The site on this DUF3617 domain-containing protein from Halomonas posed a mixed chemical problem. A binder had to cover hydrophobic side chains on a set of strands while also satisfying exposed loop backbone, scattered acids and a polar helical stretch nearby.

Target sequence: MIKTARLLLATSLLLPSLALGDTLSLPADARVEMALVDDLLLDAETPSRHDVVMHPVQGDKGSHHLPDYCVVTGDARREGQRIHITTHALTCIEAQGGESAIFTGELTAGAYDEDGDFGIAACQDGRCRLTPDDTFLLTLTRPLSVEQQANPSAEINERRRQHGEPAPEENAAGQ

Starting minibinder, 77 residues: DLNIFKIIREMKKFLKENPYLSSIERFVLKVHAKSYLKRFLRTEKSEEEKKEVKKEFEKIIKYLENGGIEFRLKLFR

Here is the predicted structure of the unmutated complex.
């Protein structure tokens, strides 16, 4: 047990991350800190919302991180004095050295509070509100494993840089 | 602690280095640009600084929405 844990930690510290390869991976039960992009208001007249958009927050409350440029979509529903959030889609861009890696896939997760209860306690008097300043934790109920997809635009940009081609604004400024 | 001018600088650097962007990349970057602007406008910074930051993010967002050399020139002027 201890030897195995030490070897795993040493391997993680000594090896490049698998994110340098072709796959974005998180294990089941990973917790990722997130925030909504827009205000979310739910009440008896509007008890749910589809296609709620959220993004990762690079804080210290979760167990794992997503790349900064990720967009996650899901559904939100008022349930008692809590907002239930479940996810369905993830799109991430990982930028490195002028390159852009794209990952698109299914994210199966739900929002849990710090006590492990499903949903976010954000309701008062039958009205529920989350703002972009209100961070929360998503817990993955299934592993995330998404292969990098092809990005022809990134290939064009790299080829132009390798051949020293001027940026478009440099050409237009000359004309 | 939101360092908004660093965020603007980093987004502009990425856009300068990558003149060709897929619709997926434009969508993700636009979501983040709008989110950063909304968060900054909620701070207690001066109205003059908020107007300046809004102007910079609107250039980024319009370029991501439309593309084209006219919007790119405004962004990098």
């Amino acid at each position: 047990m201890i030897k195995t844990a030490r070897l795993l930690l040493a391997t993680s510290l000594l090896l490049p991350s698998l994110a340098l390869g072709d796959t974005l991976s998180l294990p089941a039960d990973a917790r990722v800190e997130m925030a909504l992009v827009d205000d979310l208001l739910l009440d008896a007249e509007t008890p749910s919302r589809h296609d709620v958009v959220m993004h990762p927050v690079q804080g210290d409350k979760g167990s794992h991180h997503l790349p900064d440029y990720c967009v996650v979509t899901g559904d939100a529903r008022r349930e008692g004095q809590r907002i239930h959030i479940t996810t369905h889609a993830l799109t991430c861009i990982e930028a490195q050295g002028g390159e852009s890696a794209i990952f698109t896939g299914e994210l199966t997760a739900g929002a849990y509070d710090e006590d492990g209860d499903f949903g976010i306690a954000a309701c008062q008097d039958g009205r529920c509100r989350l703002t972009p300043d209100d961070t929360f934790l998503l817990t993955l109920t299934r592993p995330l494993s998404v292969e990098q997809q092809a990005n022809p635009s990134a290939e064009i940009n790299e080829r132009r840089r390798q051949h020293g081609e001027p940026a478009p604004e440099e050409n237009a400024a000359g004309q | 602690d939101l360092n908004i001018f660093k965020i603007i600088r980093e987004m502009k650097k990425f856009l300068k280095e990558n003149p060709y962007l897929s619709s997926i990349e434009r969508f993700v970057l636009k979501v983040h640009a709008k989110s950063y602007l909304k968060r900054f406008l909620r701070t207690e910074k001066s109205e003059e600084e908020k107007k300046e930051v809004k102007k910079e993010f609107e250039k980024i967002i319009k370029y991501l929405e439309n593309g084209g050399i006219e919007f790119r020139l405004k962004l990098f002027r």

Every structure here was modelled, and every verdict on binding is a prediction from the modelled interface, not a measurement.

In the starting design, binder helix 2 lay across the strands, with V28 among target Y69, V71, T91 and I93. Helix 1 and the following loop met the target around G98 and N157, and helix 4 rested near target E169. Each variant was made from the incumbent, the best design up to that point. Below, residues belong to the binder unless marked as the target's.

## Variant 1

N3M + L73K left predicted binding essentially unchanged, and the starting design stayed. Position 3 made no lasting contact in either form. L73 had rested against target E169, whereas lysine only grazed target E169, A172 and A173, forming no salt bridge despite the opposite charge nearby.

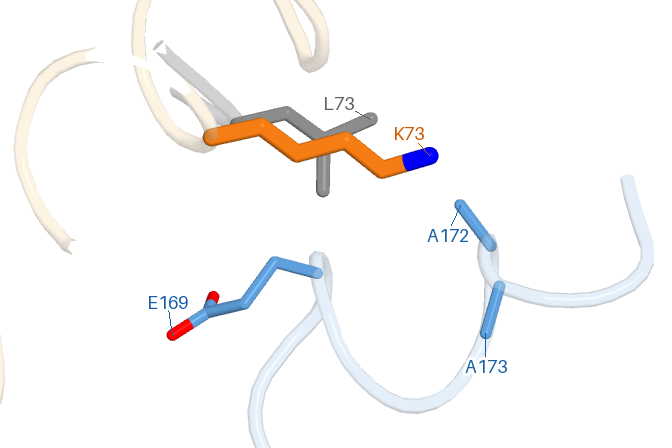
L73K is shown beside target E169, A172 and A173, with the old side chain gray, the new one orange and target residues blue. In every panel, a dashed line is a polar contact in that particular model; the text counts only contacts that most of the models share.

## Variant 2

With F14M + R39K, predicted binding was about the same, and neither swap was kept. F14 had covered target A95 and S100; methionine reached target Y69 and A95, suggesting that another sizeable hydrophobe could serve. Position 39 only brushed the target either way.

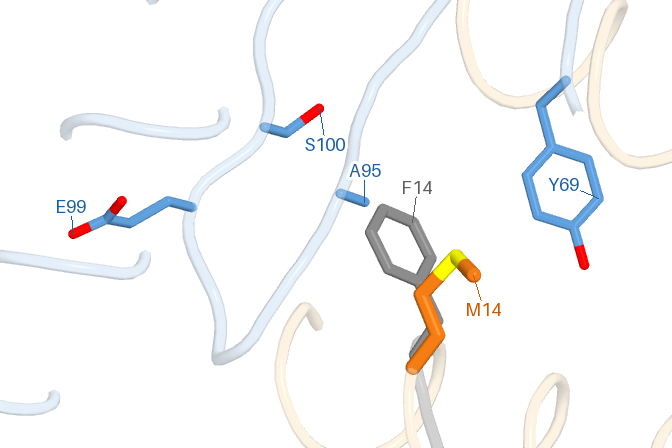
F14M is shown with target Y69, A95, E99 and S100.

## Variant 3

Y20W + E25N sharply reduced predicted binding and was discarded. Y20 had lain against target S153, I156, N157 and R160. E25 had leaned on target I93 and I102 while hydrogen-bonding to target S100 and N151. The variant could not be placed reliably, so there were no new contacts to interpret or to separate the two swaps.

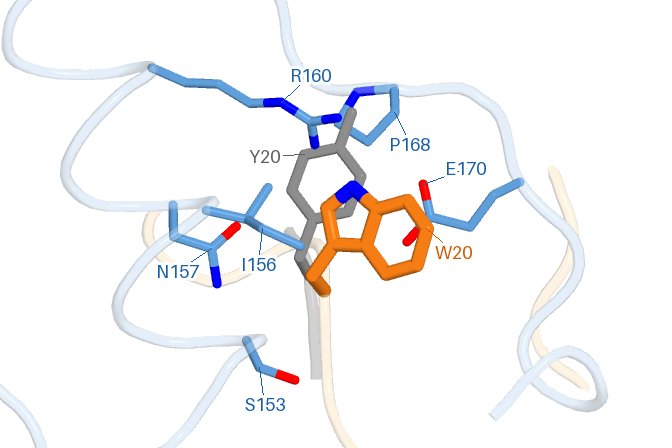
Y20W is shown among target S153, I156, N157 and R160.

## Variant 4

R39L + R42F made little difference to predicted binding, so the incumbent stood. Phenylalanine gave up R42's salt bridges to target D39 and D133, while leucine settled against target P132 and D133, where R39 had hardly engaged. The changes may have cancelled, or this edge may have contributed little.

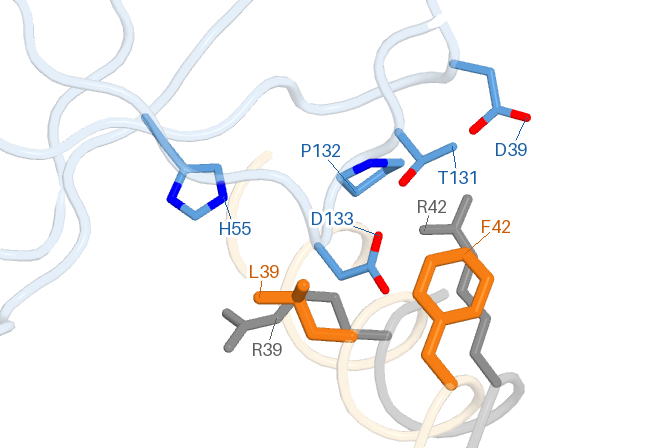
R39L and R42F appear with target D39, H55, P132 and D133.

## Variant 5

E17L + L73M improved predicted binding and became the incumbent. Position 17 kept its backbone hydrogen bond to target R161, and leucine added contact with target G97 and G98. Glycines leave their backbone accessible, plausibly offering a better seat for a nonpolar side chain than for a carboxylate. M73 met target E169 as leucine had. The contacts therefore pointed to L17, although the swaps were not tested separately.

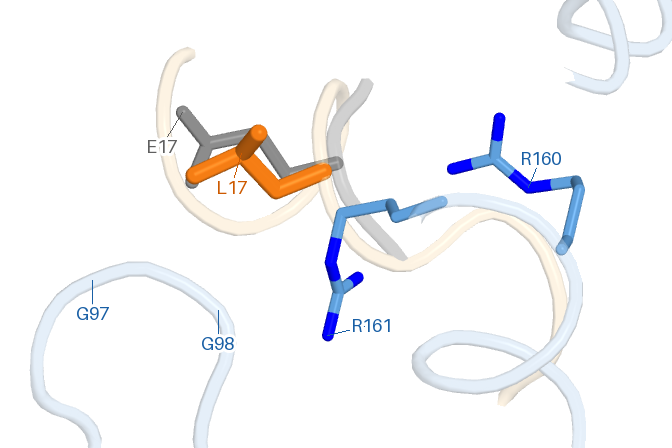
E17L is shown with target G97, G98, R160 and R161.

## Variant 6

Adding H32R + E70K improved predicted binding, and both swaps were carried forward. Histidine had touched target H55, Y69 and C70 and hydrogen-bonded to the backbone of target D68 and C70. Arginine let go of target C70, kept the other partners and gained a hydrogen bond to target H55, while S35 lost its own bond to that residue. Its reach and multiple donors may have suited this polar rim. Position 70 stayed off the interface, though a longer-range charge effect could not be excluded.

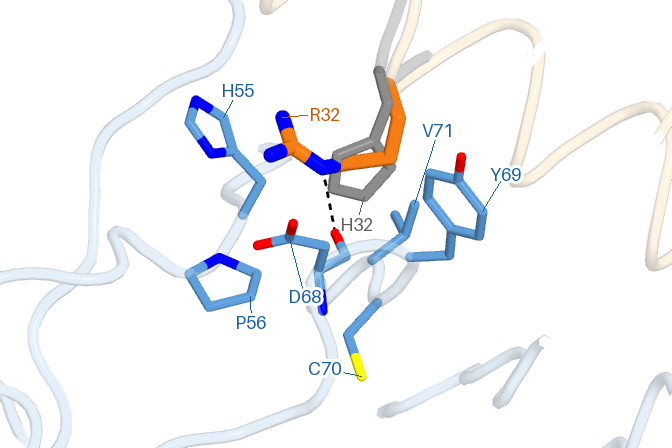
H32R is shown with target H55, D68, Y69 and C70.

## Variant 7

After F14S + F76H, predicted binding was greatly reduced, and the pair was dropped. Serine lost the phenyl ring's contacts with target A95 and S100, whereas histidine lost only a glancing touch on target E169. Given the earlier tolerance of methionine, lost hydrophobic bulk at 14 was the likelier cause.

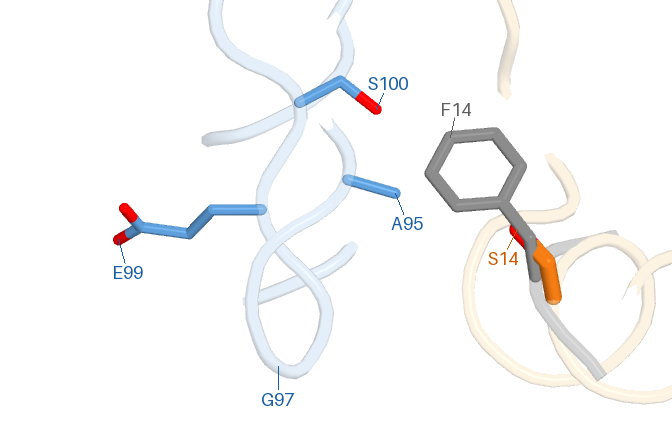
F14S appears beside target A95, G97, E99 and S100.

## Variant 8

E25L + Y36H reduced predicted binding severely, leaving the incumbent in place. No dependable binding arrangement emerged. Y36 had only skimmed target D68 and Y69, so suspicion fell on position 25, where leucine could not reproduce glutamate's hydrogen bonds to target S100 and N151.

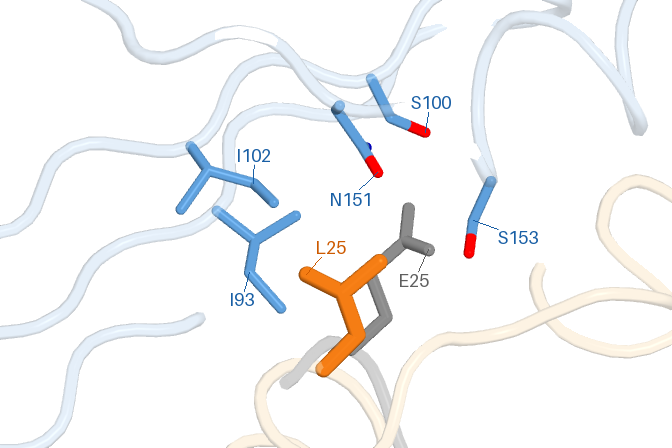
E25L is shown with target I93, S100, I102 and N151.

## Variant 9

L21I + E25D brought a large reduction in predicted binding and was rejected. Position 21 remained marginal beside target S153. Aspartate hydrogen-bonded to target N151 and S153 but lost target S100, I93 and I102. Charge alone was apparently insufficient: glutamate's extra methylene seemed to supply both reach and nonpolar contact.

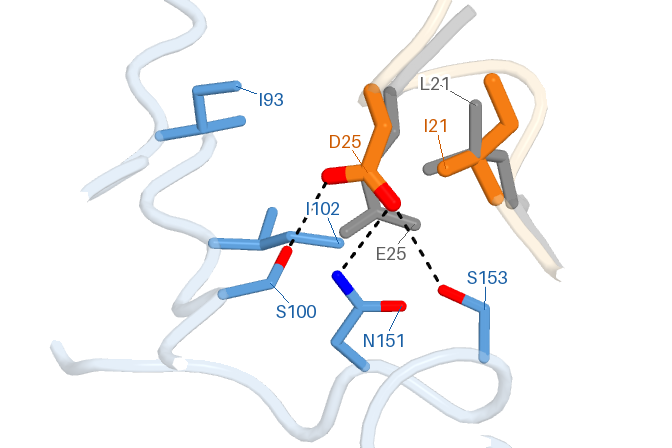
E25D and L21I appear with target I93, S100, I102, N151 and S153.

## Variant 10

For I24K + F71G, predicted binding was reduced, and the incumbent held. Lysine traded hydrophobic contact with target I102 for hydrogen bonds to target T104 and Q149. Position 71 had no stable target contact, but glycine may have loosened helix 4, consistent with I69 leaving target P168 and A172. Either swap could have been responsible.

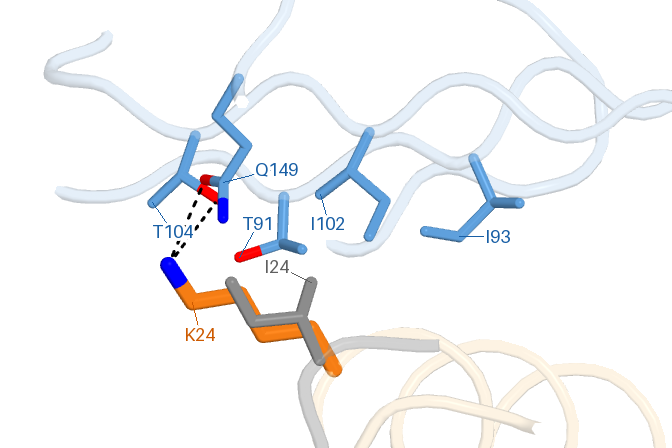
I24K is shown with target I102, T104 and Q149.

## Variant 11

N18H + L29Q strongly reduced predicted binding and was set aside. N18 had linked two target segments by hydrogen-bonding to the target's G98 backbone and N157. Histidine bonded to the backbone of target G97 and no longer reached target N157. Glutamine still touched target Y69, as L29 had. The broken link was a plausible cause, though added polarity at 29 may have contributed.

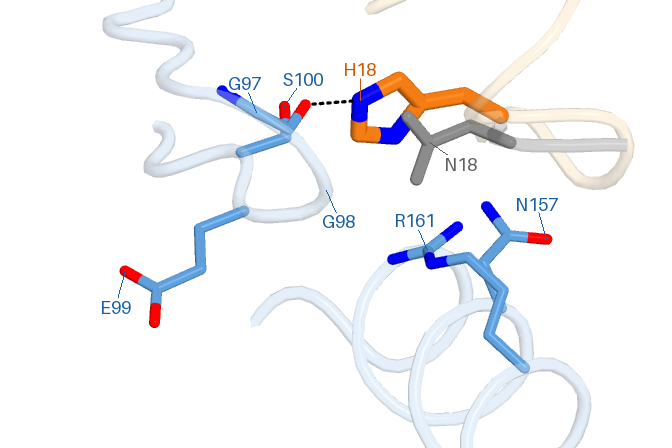
N18H is shown among target G97, G98, E99 and N157.

## Variant 12

With L21Y + V28L, predicted binding was much reduced, and neither swap survived. Tyrosine, like L21, scarcely met target S153. Leucine at 28 picked up target C70 and C92 but lost target Y69, and the hydrogen bonds from N18 to target G98 and from R32 to target H55 disappeared. The larger side chain may have shifted helix 2 on its seat.

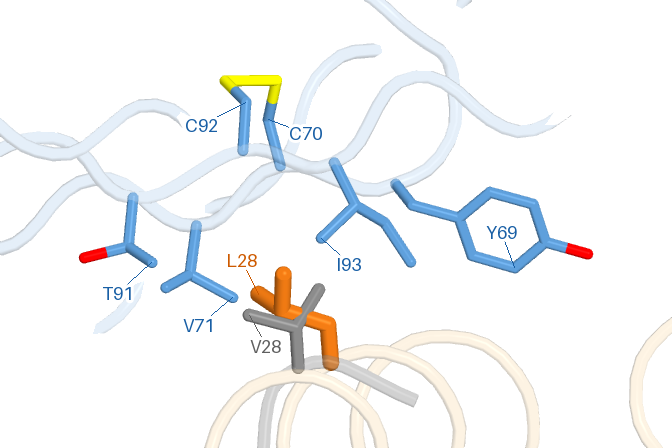
V28L appears with target Y69, C70, V71, T91, C92 and I93.

## Variant 13

L17Y + R42K reduced predicted binding and was not retained. Tyrosine preserved the backbone bond to target R161 but lost leucine's contact with target G97 and G98. Lysine maintained the salt bridge to target D133, so a poorer fit against the glycines seemed the better explanation.

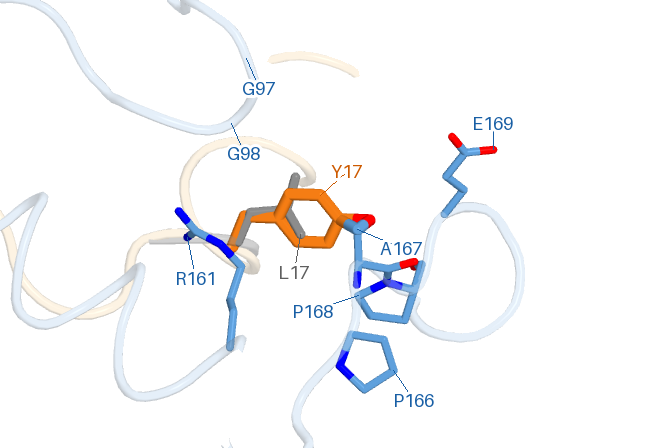
L17Y is shown with target G97, G98 and R161.

## Variant 14

K38F + M73N gave reduced predicted binding, so the incumbent remained. Phenylalanine exchanged a salt bridge with target D38 for contact with target P132, and asparagine largely withdrew from target E169. A similar withdrawal had been tolerated in variant 1, which tentatively implicated the lost salt bridge.

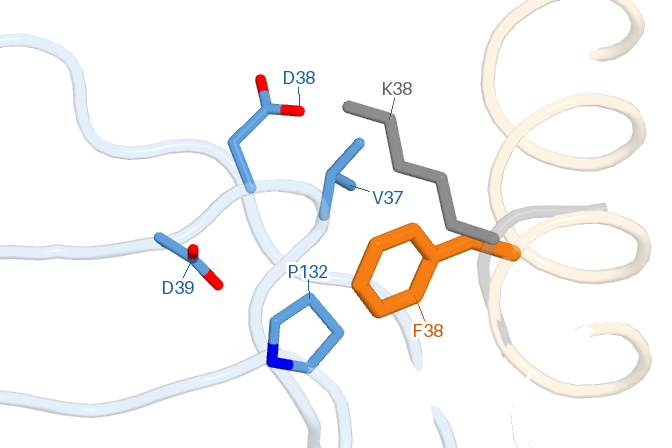
K38F is shown beside target V37, D38, D39 and P132.

## Variant 15

N18R + V31A reduced predicted binding by a wide margin and was discarded. Arginine hydrogen-bonded to the backbone of target G97 and E99 but, like histidine, abandoned target N157, and neighbouring L17 lost its contacts. Alanine retained little of valine's contact with target V71. Both losses could have mattered.

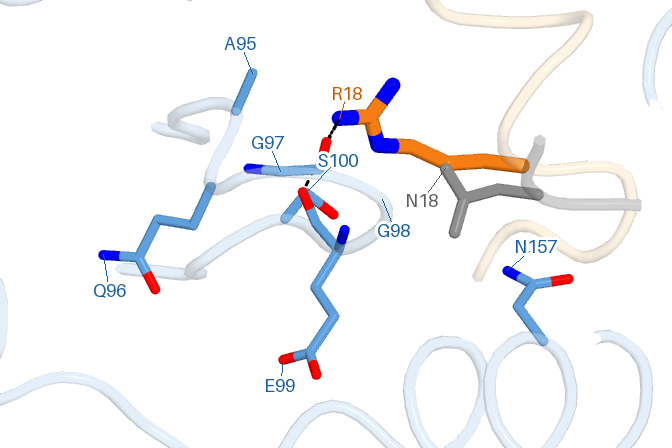
N18R appears with target A95, G97, G98, E99 and N157.

## The final design

The best design was variant 6, which carried E17L + H32R + E70K + L73M. Its predicted binding was improved over the start, and its interface was modelled with confidence.

Final sequence: DLNIFKIIREMKKFLKLNPYLSSIERFVLKVRAKSYLKRFLRTEKSEEEKKEVKKEFEKIIKYLENGGIKFRMKLFR

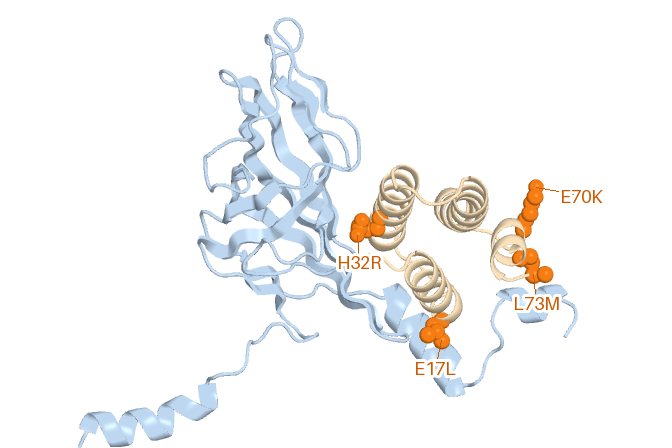
The final complex is shown with the target pale blue, the binder pale orange and side chains that differ from the start as orange spheres.

## What the target wants

Because swaps came in pairs, preferences at single positions remained inferences. The predictions favored a closely fitted nonpolar face on helix 2, with I24, V28, L29 and V31 covering the patch formed by target Y69, V71, I93 and I102. Beside it, they favored a large hydrophobe at 14 and leucine at 17 against the target's glycine pair.

Polar side chains did best when their length let them connect separate parts of the target: glutamate at 25 between target S100 and N151, asparagine at 18 between target G98 and N157, and arginine at 32 between target H55 and the backbone of target D68. Y20 against the target helix and K38 facing target D38 also looked worth keeping, while positions 3, 39, 42 and 73 appeared more forgiving.

The predictions disfavored designs that shortened E25 or removed its acid, enlarged N18 or V28, shrank F14 or V31, put an aromatic ring at 17 or 38, made the nonpolar face polar, or introduced glycine into helix 4.